Reading side-chain changes in a nanobody against a DUF559 protein

The target is a DUF559 domain-containing protein from a Desulfurellales bacterium: MNDKADHFAAAWRIWAPAGVLPPEREFRFHYARKWRFDFAWPSRSVAVEVEGNAWHVRGGGRHMRDEDLEKYNAAAMAGWRILRFSPGMLRRQPDVCVGYVLVTLGVTP

The starting binder is a nanobody (VHH): QVQLVESGGGLVQVGGSLRLSCVVSGSYFIIYSVGWYRQAPGKRREMVADISFIGETTYAGSVKGRFTISRDNAKKTSYLQMNNVKPEDTGVYYCRLSYSTAYWGQGTQVTVSS

Here is the predicted structure of the unmutated complex.
Amino acid sequence: MNDKADHFAAAWRIWAPAGVLPPEREFRFHYARKWRFDFAWPSRSVAVEVEGNAWHVRGGGRHMRDEDLEKYNAAAMAGWRILRFSPGMLRRQPDVCVGYVLVTLGVTP
Amino acid sequence: QVQLVESGGGLVQVGGSLRLSCVVSGSYFIIYSVGWYRQAPGKRREMVADISFIGETTYAGSVKGRFTISRDNAKKTSYLQMNNVKPEDTGVYYCRLSYSTAYWGQGTQVTVSS
Repeated sequence: MNDKADHFAAAWRIWAPAGVLPPEREFRFHYARKWRFDFAWPSRSVAVEVEGNAWHVRGGGRHMRDEDLEKYNAAAMAGWRILRFSPGMLRRQPDVCVGYVLVTLGVTP
Repeated sequence: QVQLVESGGGLVQVGGSLRLSCVVSGSYFIIYSVGWYRQAPGKRREMVADISFIGETTYAGSVKGRFTISRDNAKKTSYLQMNNVKPEDTGVYYCRLSYSTAYWGQGTQVTVSS
């Protein structure tokens, strides 16, 4: 379970309006690679990634960073719009974070 | 349906303070910018203050430093704090929601007396 992603799920539960399509969690967007988005609205090609404090933990090398770049480039080429939030953003302004997603989805009243 | 209801207007003495509220129903609220506008008799409606959905504020020069716009997304409400009011602040105050289209309230009267 991705604990950082749970921050977004909590924000969405509180702030998303009724009737807005819920996201799919851990969405695989690539036909061959095992890349996943934390949250996706595939019908709108919108995704959310929750970025942790991973920069404080030296677990990956150049290979891990390069694969992240490949993932995001592939997503861009496939037309995805990816919003990225930190747990801190989600704690401080969960309503604003959900607002960014709603605007990107193009929701209307 | 989206509805905006302004309140808090009334009579206030020069140099005094007043707080206006705009309560919104029938919308997501958190995706909208909120604006406060005012109109004196015989004059055009003019922008007073605006707050974006991320909290960025803009003020007309005539009110900068005296008025403060804010929003409370949980209450679907915007506030306009009016301090050190002047006679030229007299008018009907309207709130406006904007995103892809604009919605307006019916207004609340502010009258500044000497």

The site combines a largely hydrophobic helical surface (target W15, D95, V96, V98, G99, Y100, L102 and V103) with loop residues P17, Q93, V107, T108 and P109. Numbering runs sequentially along each chain, without an antibody scheme. All structures and binding effects here are computed, not measured. Each design changes the template, the best binder so far, and is compared with it.

Design 1. Y28M+I31Q alters CDR1, where Y28 touches target P17, V107 and T108, hydrogen-bonding to the T108 backbone, and I31 rests on target L102 and V103. If these changes are introduced, the predicted verdict is severe impairment. No reliable pose emerges. A polar glutamine probably suits that hydrophobic patch poorly, though either change could be responsible.

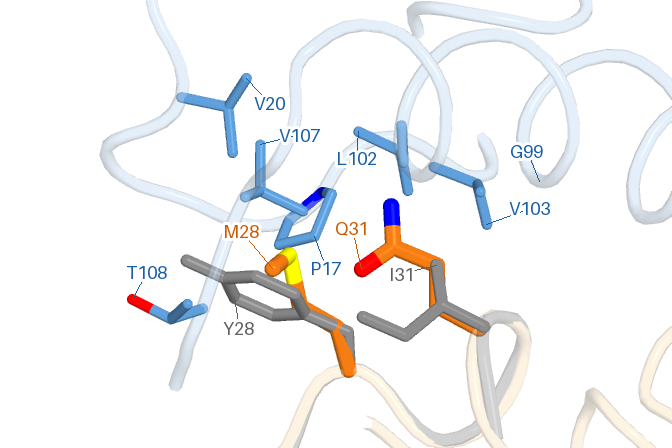
Y28M+I31Q, overlaid on the template's pose near target P17, L102, V103 and T108, with old side chains gray, new ones orange and target residues blue. Each close-up shows one of several predicted models, with close polar atoms joined by dashes; the text counts only contacts that most of the models share.

Design 2. I30G+Y103H removes a CDR1 side chain lying against target W15, G99 and L102, and replaces a CDR3 tyrosine that only grazes target P109. Introduced into this binder, the pair greatly impairs predicted binding. The placement becomes uncertain, plausibly because glycine leaves a hydrophobic hollow unfilled.

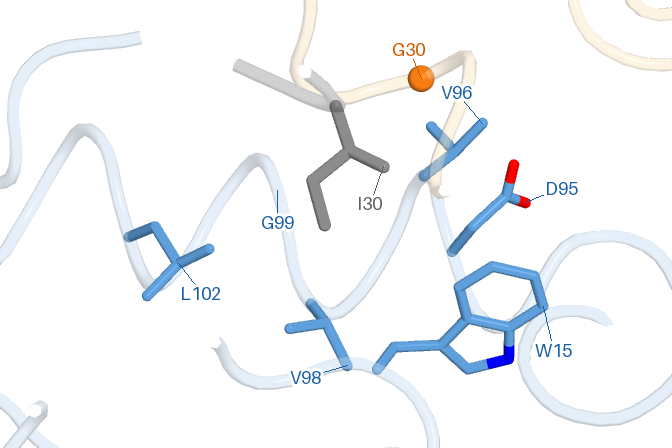
I30G beside target W15, G99 and L102.

Design 3. Y28K+I31L revisits the tyrosine on the target's loops and the isoleucine on target L102 and V103. The pair sharply compromises predicted affinity, leaving no dependable pose. Leucine stays hydrophobic, so its different branching may matter, or lysine's charge may be unwelcome among nonpolar neighbours.

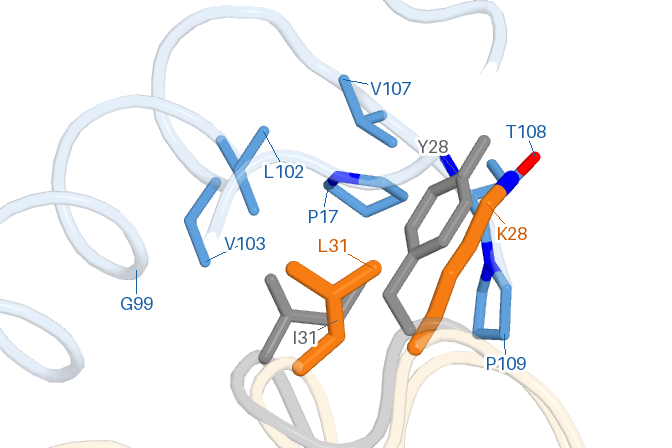
Y28K+I31L beside target P17, L102, V103 and V107.

Design 4. Y28N+T57I+Y99F changes the same tyrosine, a CDR2 threonine with no lasting target contact, and CDR3's Y99, which touches target V103 and hydrogen-bonds to the target V107 backbone. This binder is predicted to engage far less tightly than the template. Without a trustworthy pose, the three effects cannot be separated.

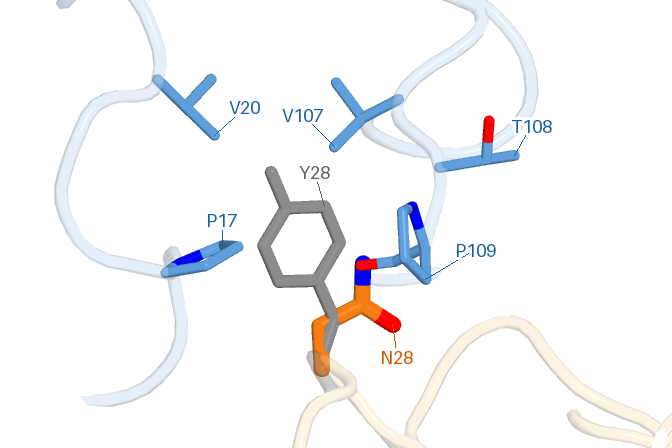
Y28N beside target P17, V107 and T108.

Design 5. I30A+I54Y shrinks the residue against target W15, G99 and L102 and enlarges a CDR2 residue resting on target V96 and Y100. Its computed affinity comes out far behind the template's. The binder finds no clear placement; alanine may underfill one spot, or tyrosine may crowd the other.

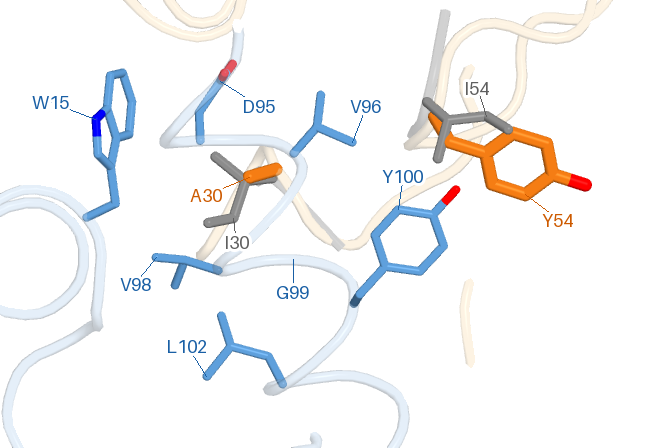
I30A+I54Y beside target W15, V96, Y100 and L102.

Design 6. Y99F alone removes just the hydroxyl from the ring that touches target V103 and bonds to the V107 backbone. It greatly weakens predicted binding, and the pose becomes unreliable. The hydroxyl seems to help anchor this template, and its loss could account for design 4.

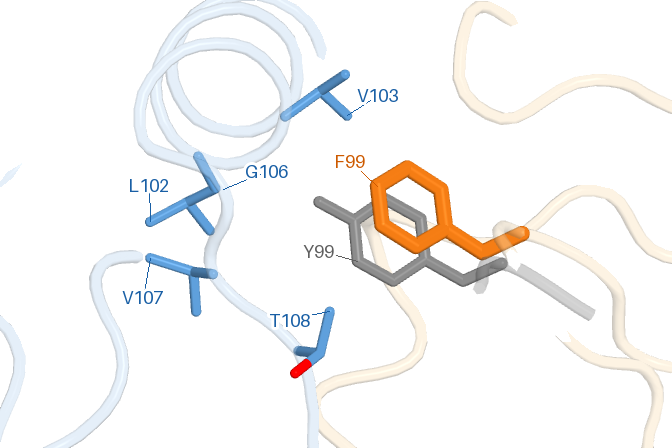
Y99F beside target V103 and V107.

Design 7. Y28N alone replaces the ring on target P17, V107 and T108 with a small amide. If it is introduced, the predicted verdict is essentially no change, so the template stays. N28 touches target P17 and P109, hydrogen-bonding to P109 through both side chain and backbone. Binder S27 gains target P109 and I31 gains G99, while F53 loses V103 and Y99 loses its hydrogen bond. Gains apparently offset losses, so that bond is not always indispensable.

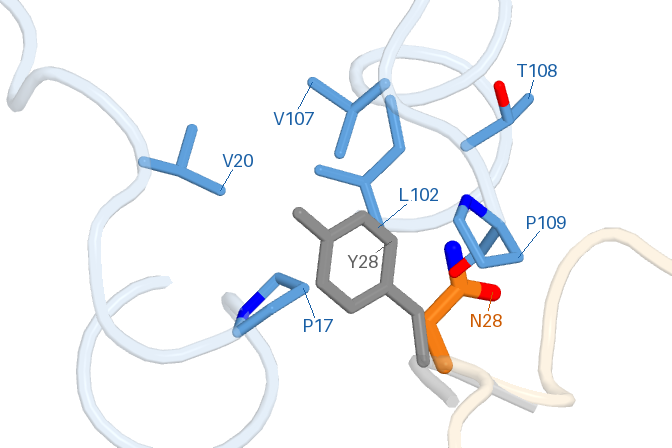
Y28N beside target P17, T108 and P109.

Design 8. G55L adds a side chain at a CDR2 position with no persistent target contact. In this binder, it improves predicted binding. L55 settles against target V96, probably extending the hydrophobic contact made by neighbouring I54. This design becomes the template.

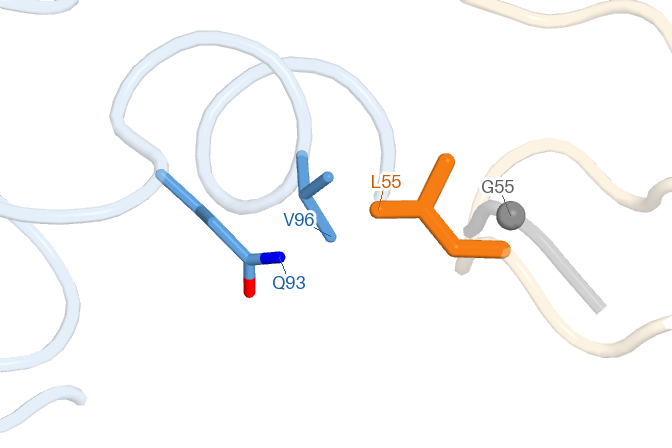
G55L beside target Q93 and V96.

Design 9. F53S+L55Q replaces CDR2's ring on target G99, Y100 and V103, along with the new leucine on V96. The pair severely compromises predicted affinity, and no convincing pose remains. Both changes put polar groups against a greasy helix face, likely sacrificing the benefit of burying it.

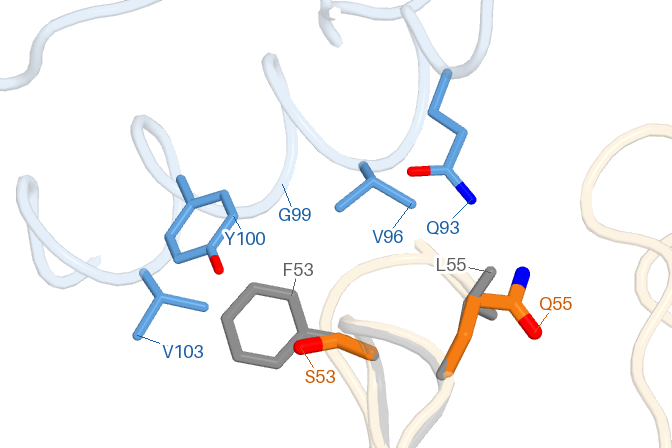
F53S+L55Q, overlaid on the template's pose near target V96, G99, Y100 and V103.

Design 10. Y99F returns on the L55 template, where the tyrosine touches target V103, V107 and P109 and bonds to the V107 backbone. The resulting binder is expected to engage much less tightly than the template. F99 keeps target V103 and picks up T108, but loses V107, P109 and the hydrogen bond. The hydroxyl may be what positions the ring here.

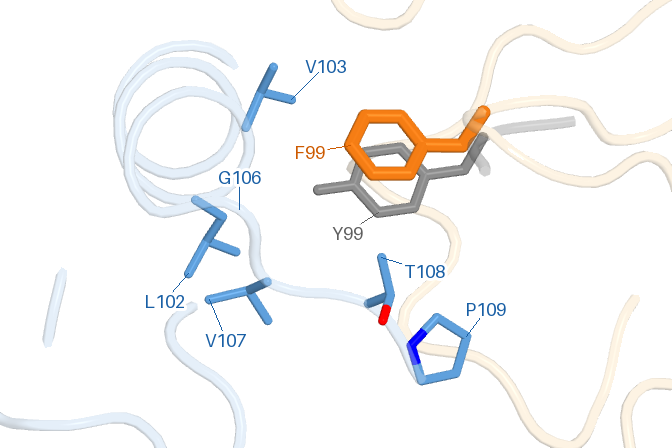
Y99F beside target V103, V107, T108 and P109.

Design 11. Y28W+Y32S+F53D changes three rings: Y28, now on target P17, V107 and P109; CDR1's Y32, on P109; and F53, on G99, Y100 and V103. Predicted affinity comes out well behind the template's, with no settled pose. Burying aspartate's charge against the helix is a plausible cause, though the other changes may contribute.

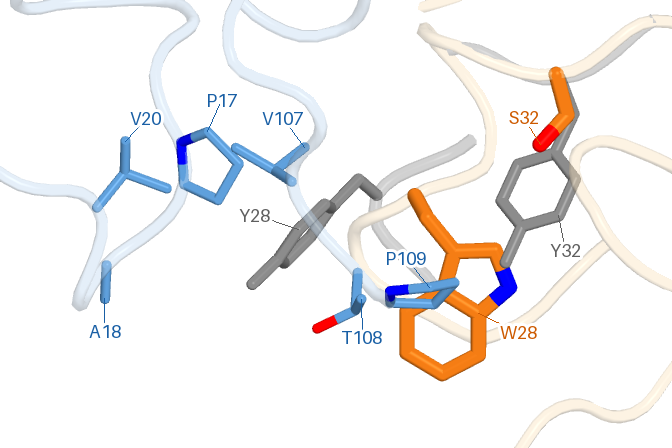
Y28W+Y32S, overlaid on the template's pose near target P17, V107 and P109.

Design 12. Y28N+Y32V+A102D shrinks the two CDR1 tyrosines flanking target P109 and changes a CDR3 alanine with no regular target contact. The combination improves predicted binding and becomes the template. N28 touches target P17 and P109 and bonds to the T108 backbone, V32 keeps P109, and binder D102 still makes no steady contact. Binder I31 gains target G99 and P109, while F53 loses Y100 and Y99 loses V103 and its hydrogen bond. Smaller side chains may let CDR1 sit closer, but no single change can take the credit.

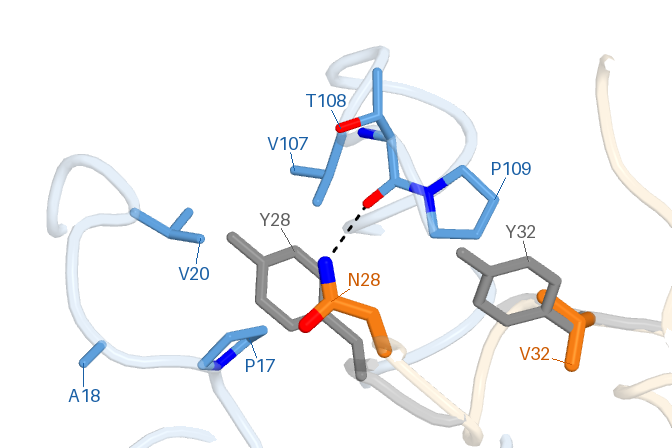
Y28N+Y32V beside target P17, T108 and P109.

Design 13. S27R+I30M+I31F changes three CDR1 residues: S27 brushes target P109, I30 lies on W15, V98 and L102, and I31 now spans G99, L102, V103, V107 and P109. If all three are introduced, the predicted verdict is heavy impairment. The pose is no longer credible. Larger side chains may not fit such a snug surface.

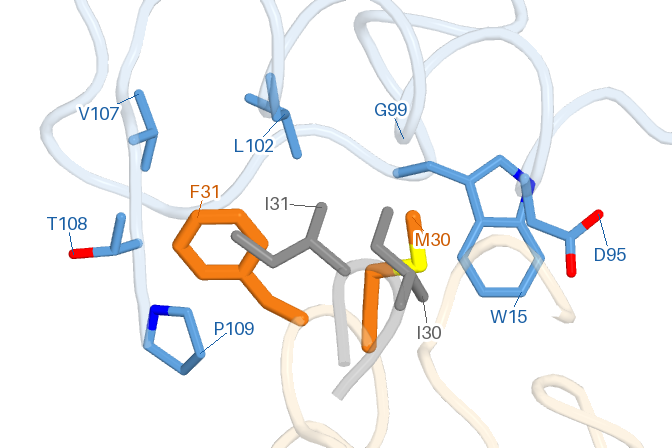
I30M+I31F beside target W15, G99, L102 and V107.

Design 14. N28L+Y99F replaces the asparagine that touches target P17 and P109 and bonds to the T108 backbone, plus the tyrosine that now touches only P109. Introduced together, they improve predicted binding, and both are carried forward. L28 keeps both prolines without the hydrogen bond, and F99 keeps P109. Leucine probably suits the nonpolar proline rings. Unlike in designs 6 and 10, Y99 has no bond to the target left to lose, which may explain why phenylalanine is now tolerated.

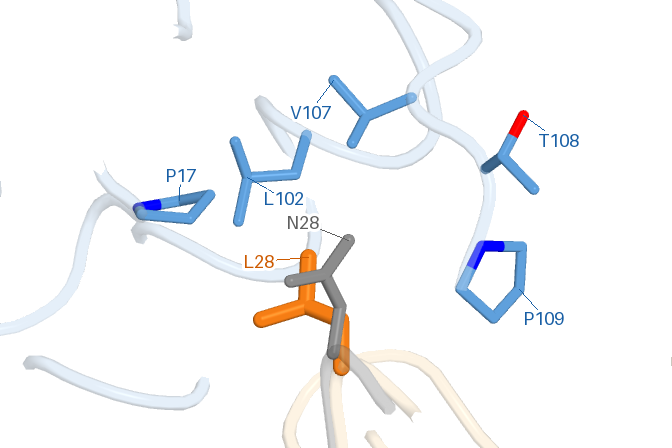
N28L beside target P17, T108 and P109.

Design 15. L28V shortens the side chain touching target P17 and P109. The change spares predicted affinity, leaving it about level, and the template keeps leucine. V28 reaches both prolines, and binder I30 picks up target V98. Either aliphatic side chain seems sufficient here.

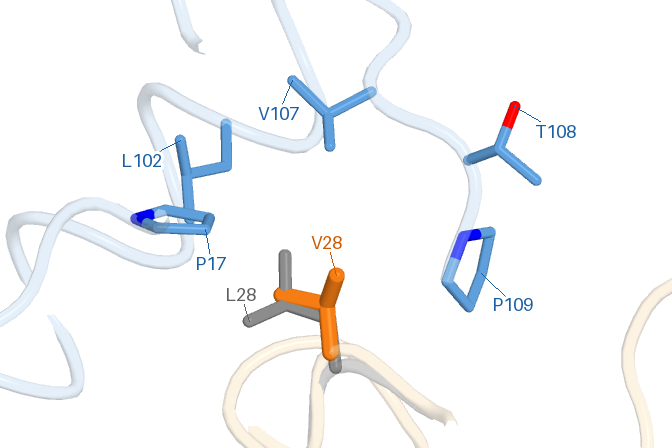
L28V beside target P17 and P109.

Design 16. I30L+L55Y changes the isoleucine on target W15 and L102 and the leucine on target V96. This binder is modelled as engaging far less tightly than the template. L30 keeps W15 but trades L102 for V98, while Y55 keeps V96 and hydrogen-bonds to target D95. Binder F53 gains target Y100, and F99 gains T108. Losing L102 may matter, but the contacts do not readily explain so large a drop.

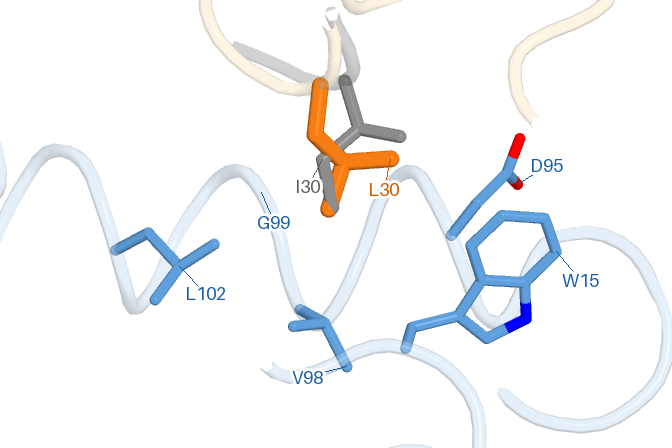
I30L beside target W15, V98 and L102.

The best design overall is design 14, which carries Y28L+Y32V+G55L+Y99F+A102D. It is predicted to bind far better than the starting nanobody, with a confidently modelled interface: QVQLVESGGGLVQVGGSLRLSCVVSGSLFIIVSVGWYRQAPGKRREMVADISFILETTYAGSVKGRFTISRDNAKKTSYLQMNNVKPEDTGVYYCRLSFSTDYWGQGTQVTVSS

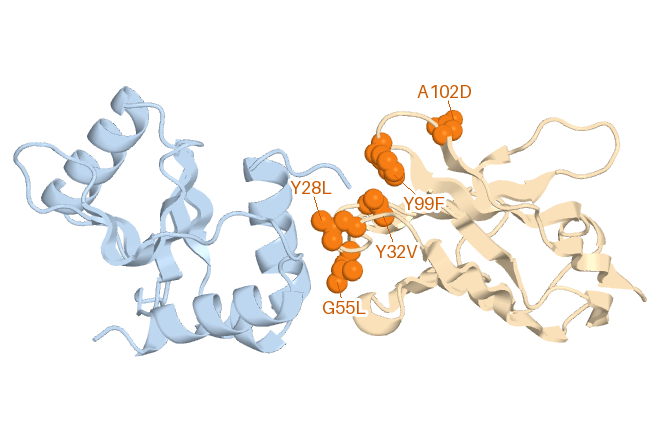
The whole final complex, with the target pale blue, the binder pale orange and side chains that differ from the start as orange spheres.

Against this target, the predictions favor close hydrophobic packing. Binder I30 covers target W15 and L102, and I31 covers G99, L102, V103 and P109. In CDR2, F53 lies on target G99 and V103, I54 on V96 and Y100, and L55 on V96; that leucine is the only change predicted to help on its own. Framework N73, never varied, touches target W15 and bonds to D95.

Around target P17 and P109, the predictions favor modest aliphatic side chains: leucine or valine at binder position 28, accompanied by valine at 32. Position 99 depends on context, preferring tyrosine in templates where it bonds to the target V107 backbone and accepting phenylalanine, alongside L28, once that bond is gone.

The predictions argue against putting polar or charged groups on the hydrophobic helix face, and against reshaping binder I30, I31, F53 or I54. Every design that alters one of those four fares much worse, although each also carries other changes.